The starting design is a nanobody modelled against a putative adenylate kinase from Halobacterium salinarum. Its CDR3 loop makes most of the contacts, reaching across target helices, strands and loops, while CDR1 and CDR2 touch the helices, including one near the target's C-terminus.

Target sequence: MRVAVTGTPGTGKTTATGRLDTALDVAHLNDLVGTEGLYDGVDADRGSKIVDVDAVRDHFAGREDVLVESHLAHRLDDLDAVVVLRCAPETLATRLQDRGDSPEKAAENADSEALAIILSEAVRGHGADAVYEIDTTDRSPDAVAAAIQAVLDGDREPSAGTVDYTDYV

Starting nanobody: ELQLVESGGGLVQAGGSLTVSCAASGFTGSIALMGWSRQAPGKERELVAMITDSGSTRYADTVEGRFTISRDNAKNTLYLQMNSLKPEDTAMYYCVAYDVVEVNGYYTPYKYWGQGTQVTVSG

This is the structural model for those sequences.
Amino acid sequence: MRVAVTGTPGTGKTTATGRLDTALDVAHLNDLVGTEGLYDGVDADRGSKIVDVDAVRDHFAGREDVLVESHLAHRLDDLDAVVVLRCAPETLATRLQDRGDSPEKAAENADSEALAIILSEAVRGHGADAVYEIDTTDRSPDAVAAAIQAVLDGDREPSAGTVDYTDYV
Amino acid sequence: ELQLVESGGGLVQAGGSLTVSCAASGFTGSIALMGWSRQAPGKERELVAMITDSGSTRYADTVEGRFTISRDNAKNTLYLQMNSLKPEDTAMYYCVAYDVVEVNGYYTPYKYWGQGTQVTVSG
Repeated sequence: MRVAVTGTPGTGKTTATGRLDTALDVAHLNDLVGTEGLYDGVDADRGSKIVDVDAVRDHFAGREDVLVESHLAHRLDDLDAVVVLRCAPETLATRLQDRGDSPEKAAENADSEALAIILSEAVRGHGADAVYEIDTTDRSPDAVAAAIQAVLDGDREPSAGTVDYTDYV
Repeated sequence: ELQLVESGGGLVQAGGSLTVSCAASGFTGSIALMGWSRQAPGKERELVAMITDSGSTRYADTVEGRFTISRDNAKNTLYLQMNSLKPEDTAMYYCVAYDVVEVNGYYTPYKYWGQGTQVTVSG
């Protein structure tokens, strides 16, 4: 079983996936990129490594029983399920600024979340039948982890387009 | 830089129909969302309808059931079919679009407006 947990930065991917009780090997891509050298250059504006997606795909090629967490995780191949975390844009912007992002970067991510960009990319790449949309607004990390666990257990149907924040933009 | 050109406005009698269109060109990323807003004389601009690149739509309550938004992604052209027109629908109709630029999985949306097309409903 190969699973991605993706979403706009600030939707709580790392925290929720860190609370899973699963036999899957949970990989946090931001950590792995640094330790395994899966990058090609640095984004000077954000101070972050430019992920080499082809190198990441090669790293996970042929691996089973893995869950990959990243805002880029939906770009992996051969995924059985793509979980897309969603969040109200106002809440997202607040979370990002509280962790030190500039108001400008927080606003960009909030607008991106309102436009459902990552959701649209996940559906385009994997089809709606593989995508599981989870709204994290006003939910504890444990509640979000339980929702992800339900997807892993087959207790939740695919769902895309059920969360609409386009009124924010 | 994204440019939006509206066309198809005009004078129509109450109860009539009209289609306006918006052609998009010059985008540098992908157009995630397109929509129509309108501004009547002396009023604030209000959202009329929007459509995502996947085809999901949203309408203002005042036009739902009468107006239909659609999008031809191959031509990057947005349409608004307006039926059962009322004098209250008289306004300048503006196309709006978000051109989204991606770097390393981070997205920067840029909002653009057209110059507008006038719709006048008489009677």

All structures and changes in binding here come from computation, not experiment. Residues are numbered sequentially along each chain, not by an antibody scheme, and belong to the nanobody unless marked as the target's. Each trial makes replacements in the template, the best design so far, and is compared with it.

## Trial 1

What follows from M50→D, R58→D and Y106→Q? M50 touches target T166, R58 hydrogen-bonds to it and touches target D167, and Y106 rests against target P9, R46 and H71.

Prediction: The modelled interface deteriorates sharply, and the template stays. No reliable pose emerges, but the new aspartates may be repelled by the acidic surface around target D167.

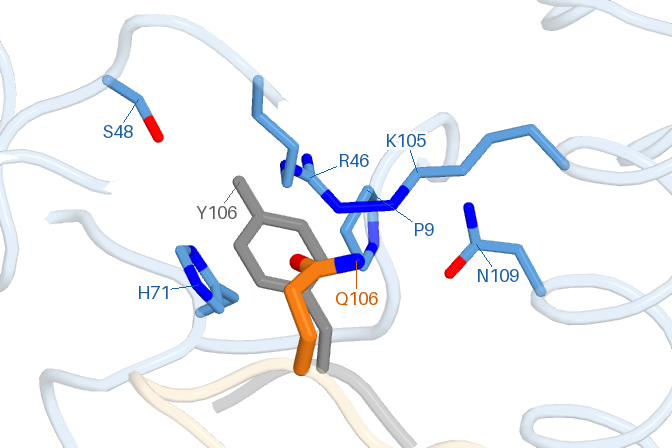
Y106→Q, with the old side chain gray, the new one orange, and target residues including P9, R46 and H71 blue. Each close-up shows one of several predicted models, with close polar atoms joined by dashes; the text follows the consensus of the predictions, so the two can differ.

## Trial 2

How do L33→V, N104→V and P109→N fare? L33 touches target L115 and T166, N104 hydrogen-bonds to the backbone of target K49 and V51, and P109 meets target E108, D111 and L115.

Prediction: This is expected to be a weaker binder and is dropped. The pose shifts: V33 touches target L115 and I117, V104 meets target N30, V33 and K49, and N109 keeps only target E108. Poorer packing at 109 may contribute.

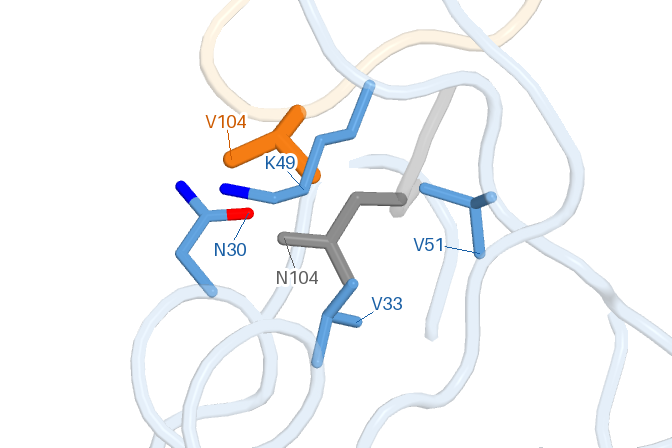
N104→V with target N30, V33, K49 and V51, the old binder overlaid on the new pose.

## Trial 3

What about V101→T, G105→N and P109→V? V101 has no steady contact, G105 grazes target H71, L72 and R75, and P109 lies against target E108, D111 and L115.

Prediction: The score is about level, so the template stays. N105 packs against target I50, V51 and L72 and hydrogen-bonds to that valine's backbone, while V109 keeps target D111 and L115. N104 loses its bonds to the same strand, so gains and losses may cancel.

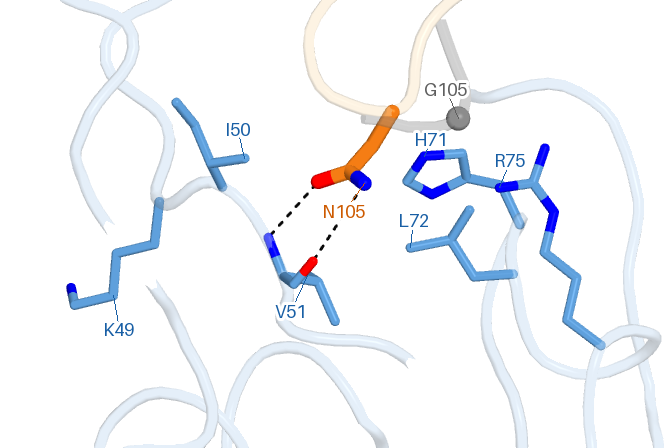
G105→N with target I50, V51, H71 and L72.

## Trial 4

D53 and E102 form salt bridges with target R124 and R75 respectively, and Y107 hydrogen-bonds to target R75 and E121. What do D53→Y, E102→K and Y107→T do?

Prediction: They are predicted to weaken binding greatly and are discarded. The pose is uncertain, but removing both acids and putting lysine near a target arginine is plausibly costly.

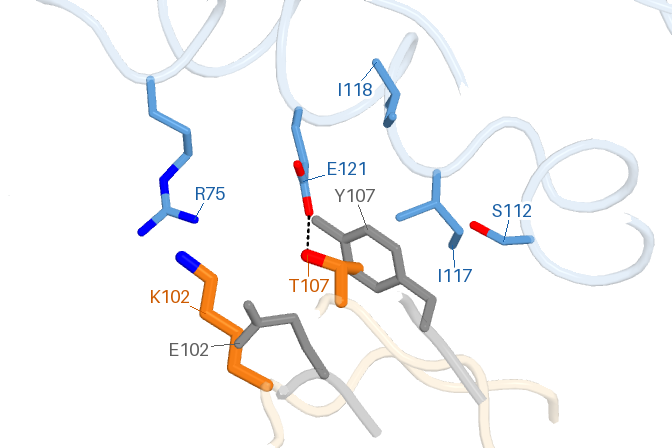
Y107→T and E102→K with target R75, I117, I118 and E121.

## Trial 5

How does binding respond to M50→H, N104→F and P109→N? M50 touches target T166, N104 bonds to the target backbone, and P109 meets target E108, D111 and L115.

Prediction: The variant is far inferior by the score and is set aside. Phenylalanine cannot make asparagine's side-chain hydrogen bonds, but without a dependable pose the cause remains open.

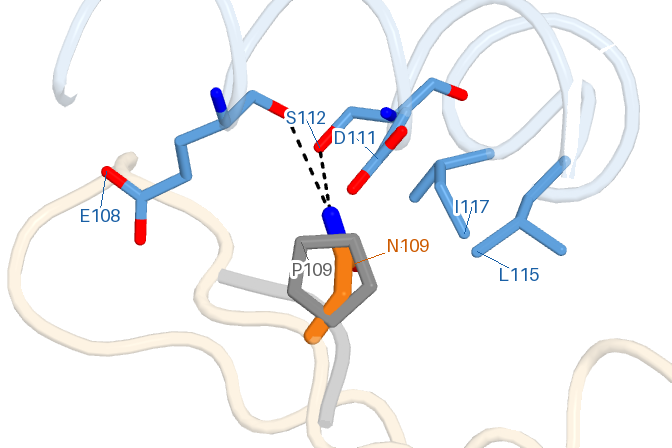
P109→N with target E108, D111 and L115.

## Trial 6

What if N104→F comes with R58→T and P109→T? N104 lies on target I50, R58 on target T166 and D167, and P109 on the helix bearing target D111.

Prediction: A much weaker binder is expected, and the template holds. The nanobody cannot be placed reliably. Threonine may be too short to stand in for R58, though any of the three could be responsible.

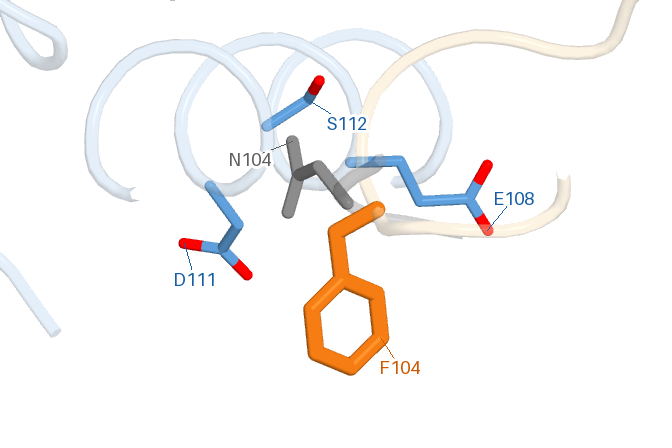
N104→F with target E108, D111 and S112, the old binder overlaid on the new pose.

## Trial 7

What comes of V103→I, G105→Y and Y106→E? V103 brushes target D43, G105 brushes target H71, L72 and R75, and Y106 contacts target P9, R46 and H71.

Prediction: The design is predicted to bind far more weakly and is dropped. No trustworthy pose is available, though glutamate at 106 might be repelled by nearby target acids.

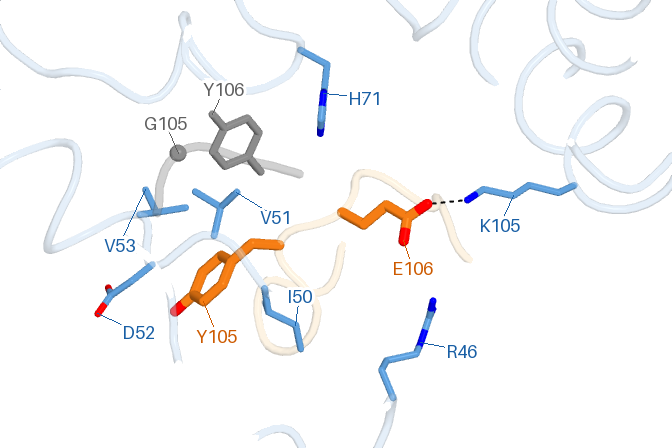
G105→Y and Y106→E with target R46, I50, V53 and H71, the old binder overlaid on the new pose.

## Trial 8

S54 and D99 lack steady contacts, and G105 only skims the target. Where do S54→D, D99→E and G105→N lead?

Prediction: The modelled interface deteriorates, so nothing is kept. D54 gains a salt bridge to target R124, and N105 bonds to the backbone of target V51. However, the pose shifts, and contacts lost at target T166 and D167 may outweigh these gains.

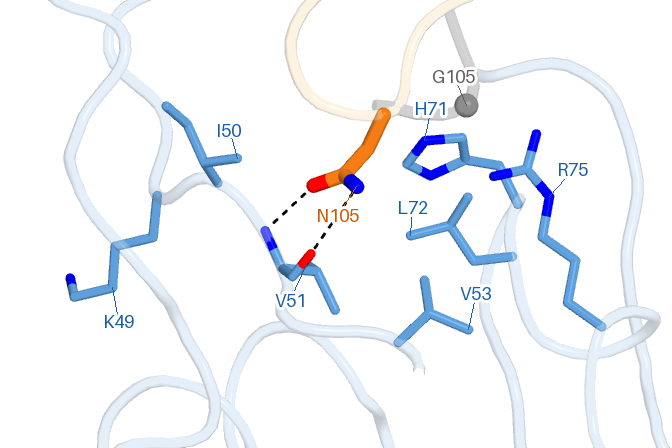
G105→N with target I50, V51, H71 and L72.

## Trial 9

What is the effect of R58→H, Y107→T and P109→H? R58 bonds to target T166, Y107 lies against target I117 and I118, and P109 meets target E108, D111 and L115.

Prediction: By the score this design is far inferior, and the template remains. Its pose is unresolved. As in trial 4, threonine probably lacks the reach to replace Y107's packing and hydrogen bonds.

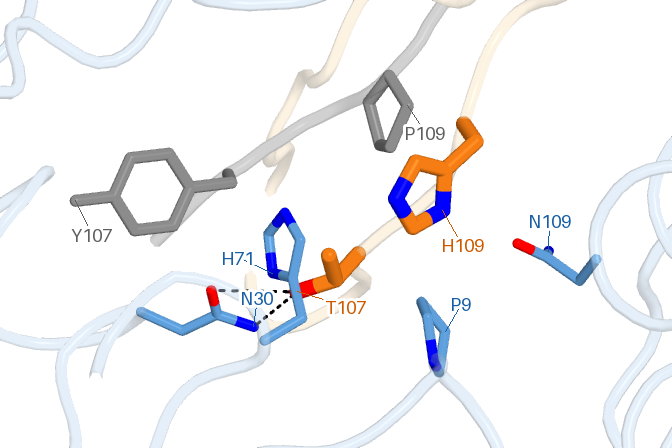
Y107→T and P109→H with target P9, N30, H71 and N109, the old binder overlaid on the new pose.

## Trial 10

How do R58→K, Y98→H and Y106→R fare? R58 contacts target T166 and D167, Y98 target L115 and V169, and Y106 target P9, R46 and H71.

Prediction: The design is predicted to bind more tightly and becomes the template. K58 forms salt bridges with target D164 and D167 while still bonding to target T166, and H98 keeps the tyrosine's partners. R106 pairs with target E108, despite lying near the like charge of target R46. Better charge matching is the likely reason, though no replacement is tested alone.

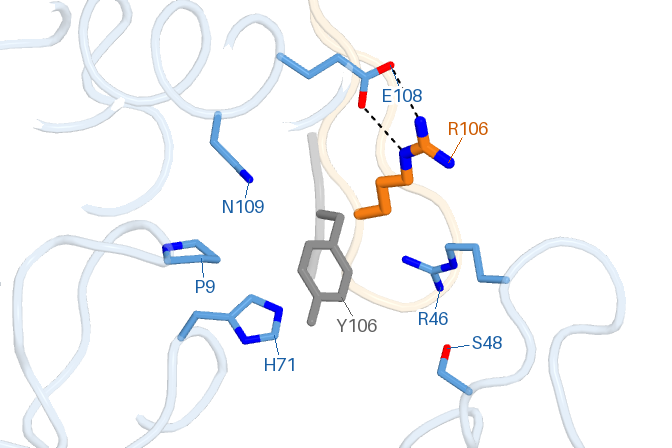
Y106→R with target P9, R46, H71 and E108.

## Trial 11

G105 now bonds through its backbone to target H71, and P109 touches target D111. What do G105→Y and P109→V bring?

Prediction: Expected binding hardly changes, and the template stays. Y105 settles against target V53, L72 and R75, and V109 adds target L115. Packing lost by H98 and Y107 may offset this.

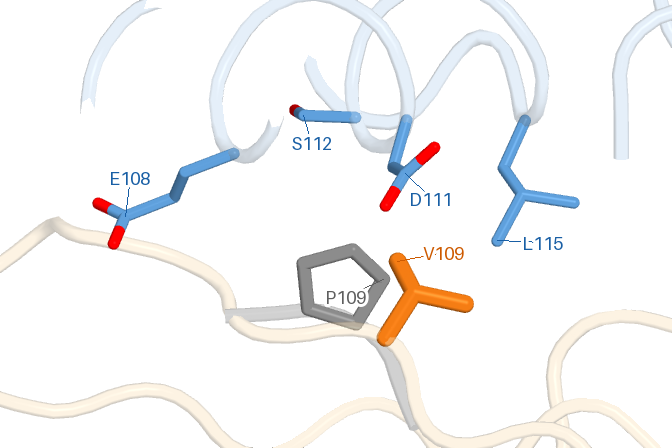
P109→V with target E108, D111 and L115.

## Trial 12

What happens with D99→E and N104→Y? D99 has no steady partner, and N104 rests on target I50.

Prediction: The modelled interface improves slightly, and both replacements enter the template. E99 makes no steady contact, and Y104 still rests on target I50, so local contacts do not explain the gain. Elsewhere, D53 bonds to target S120 and V100 reaches target L115, which may help.

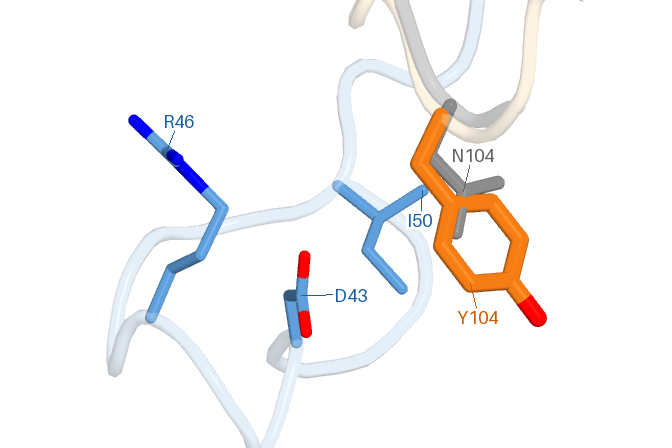
N104→Y with target D43, R46 and I50.

## Trial 13

What about S30→Y, Y104→N and T108→K? S30 grazes target I117 and R124, Y104 touches target I50, and T108 touches target E108.

Prediction: The two designs score about alike, so the template stands. Y30 and K108 keep the old partners, while N104 and R106 gain bonds to target D43. Losing the D53 and V100 contacts gained in trial 12 may balance that.

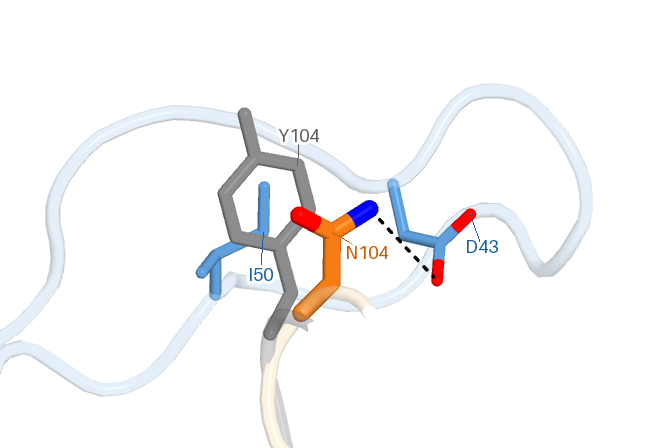
Y104→N with target D43 and I50.

## Trial 14

E102 pairs with target R75, Y107 bonds to target R75, S112 and E121, and P109 touches target E108 and D111. What follows from E102→Y, Y107→N and P109→R?

Prediction: These replacements are predicted to weaken binding severely and are rejected. No pose is dependable, but the loss of both partners of target R75 is a plausible cause.

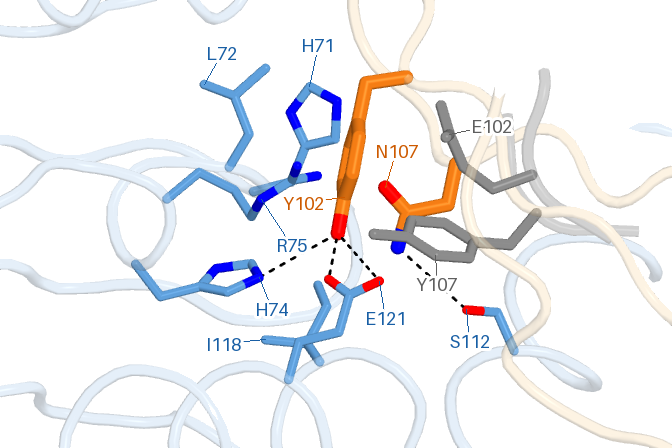
Y107→N and E102→Y with target R75, S112, I118 and E121.

## Trial 15

How do G105→Y and P109→V behave in the present template? G105 bonds to target H71, and P109 meets target E108 and D111.

Prediction: Modelled binding is essentially unchanged, and neither is kept. Y105 again covers target V53, L72 and R75, and V109 reaches target L115. D53 loses its salt bridge to target R124, perhaps cancelling the benefit.

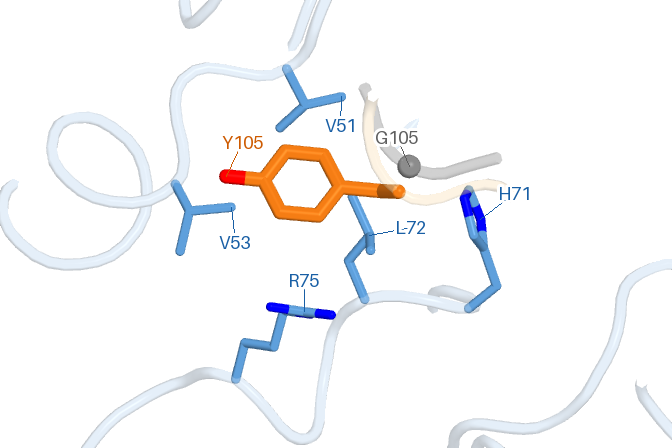
G105→Y with target V53, H71, L72 and R75.

## Trial 16

What if the tyrosine moves along by one position, through Y104→N and G105→Y? Y104 touches target I50, and G105 bonds to target H71.

Prediction: An about equally strong binder is expected, leaving the template in place. N104 keeps target I50, and Y105 contacts target V51, V53, L72 and R75. V100 and Y107 lose contacts, suggesting another even trade.

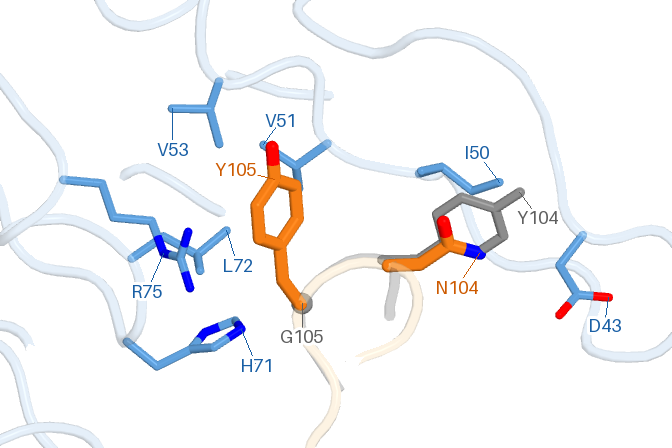
G105→Y and Y104→N with target I50, V51, V53, L72 and R75.

## Trial 17

What do G105→Y, T108→K and P109→V do together? G105 bonds to target H71, T108 touches target E108, and P109 touches target E108 and D111.

Prediction: The design is slightly superior by the score and becomes the template. Y105 lies against target V53, L72 and R75, V109 meets target D111 and L115, and R106 adds a salt bridge to target D43. Only K108 distinguishes this from trial 15, yet it merely grazes target E108. Longer-range attraction to the acidic surface may help, although trial 13 shows no net gain with this lysine in other company.

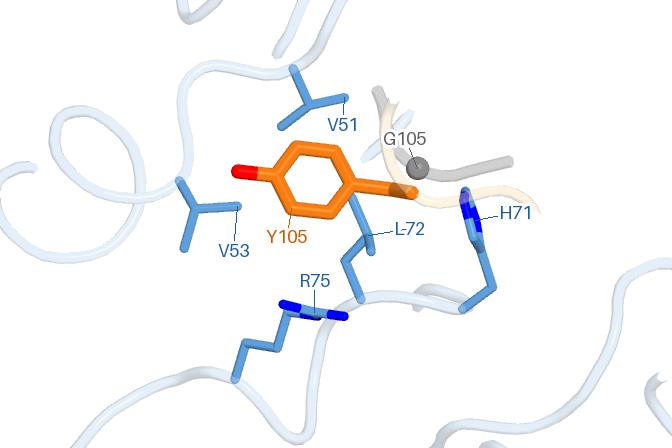
G105→Y with target V53, H71, L72 and R75.

## Trial 18

What comes of T52→N, Y105→N and R106→N? T52 has no steady contact, Y105 covers target V53, L72 and R75, and R106 pairs with target D43 and E108.

Prediction: The variant is predicted to bind more weakly and is dropped. N52 finds no steady partner, N105 bonds to the backbone of target V51, and N106 touches only target R46. Losing both salt bridges probably matters, though the missing ring at 105 may also contribute.

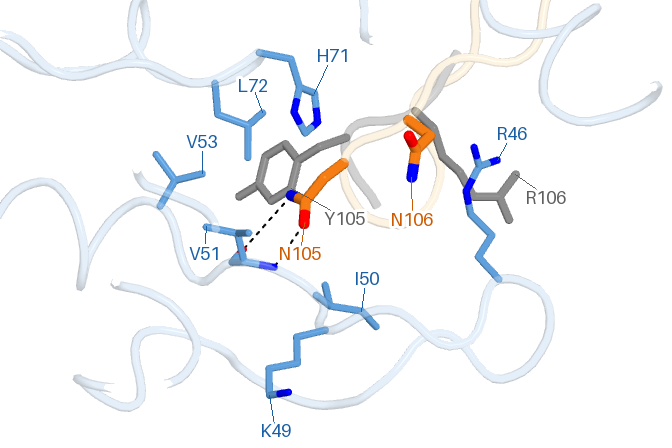
Y105→N and R106→N with target R46, V51, V53 and L72.

## What the predictions favor

The best design comes from trial 17 and is predicted to bind far more tightly than the start, with a confidently modelled interface. It carries R58→K, Y98→H, D99→E, N104→Y, G105→Y, Y106→R, T108→K and P109→V.

Final nanobody: ELQLVESGGGLVQAGGSLTVSCAASGFTGSIALMGWSRQAPGKERELVAMITDSGSTKYADTVEGRFTISRDNAKNTLYLQMNSLKPEDTAMYYCVAHEVVEVYYRYKVYKYWGQGTQVTVSG

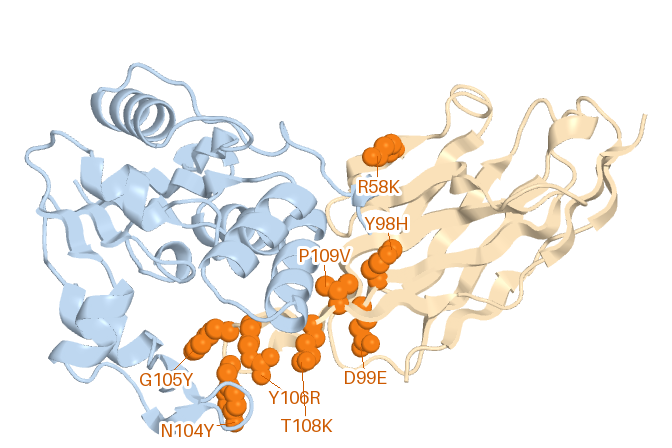
The final complex, with the target pale blue, the nanobody pale orange and side chains that differ from the start as orange spheres.

The predictions favor long, positive side chains facing the target's acids: lysine at 58 for target D164 and D167, and arginine at 106 for target D43 and E108. They also favor keeping the acid E102 opposite target R75, along with Y107, which hydrogen-bonds to target R75 and E121 and packs against target I117.

Packing surrounds these polar contacts. Nonpolar L33 and V109 meet target L115, V100 meets target I117, and the H98 ring meets target V169. Tyrosines at 104 and 105 cover target I50, V53 and L72, though they accompany only slight gains.

The predictions argue against replacing M50, E102 or Y107, removing the positive charge at 58 or 106, or putting a polar or charged residue at 109. Each caution rests on combined replacements, so individual blame is uncertain. Added contacts also appear to help little when they cost existing ones elsewhere.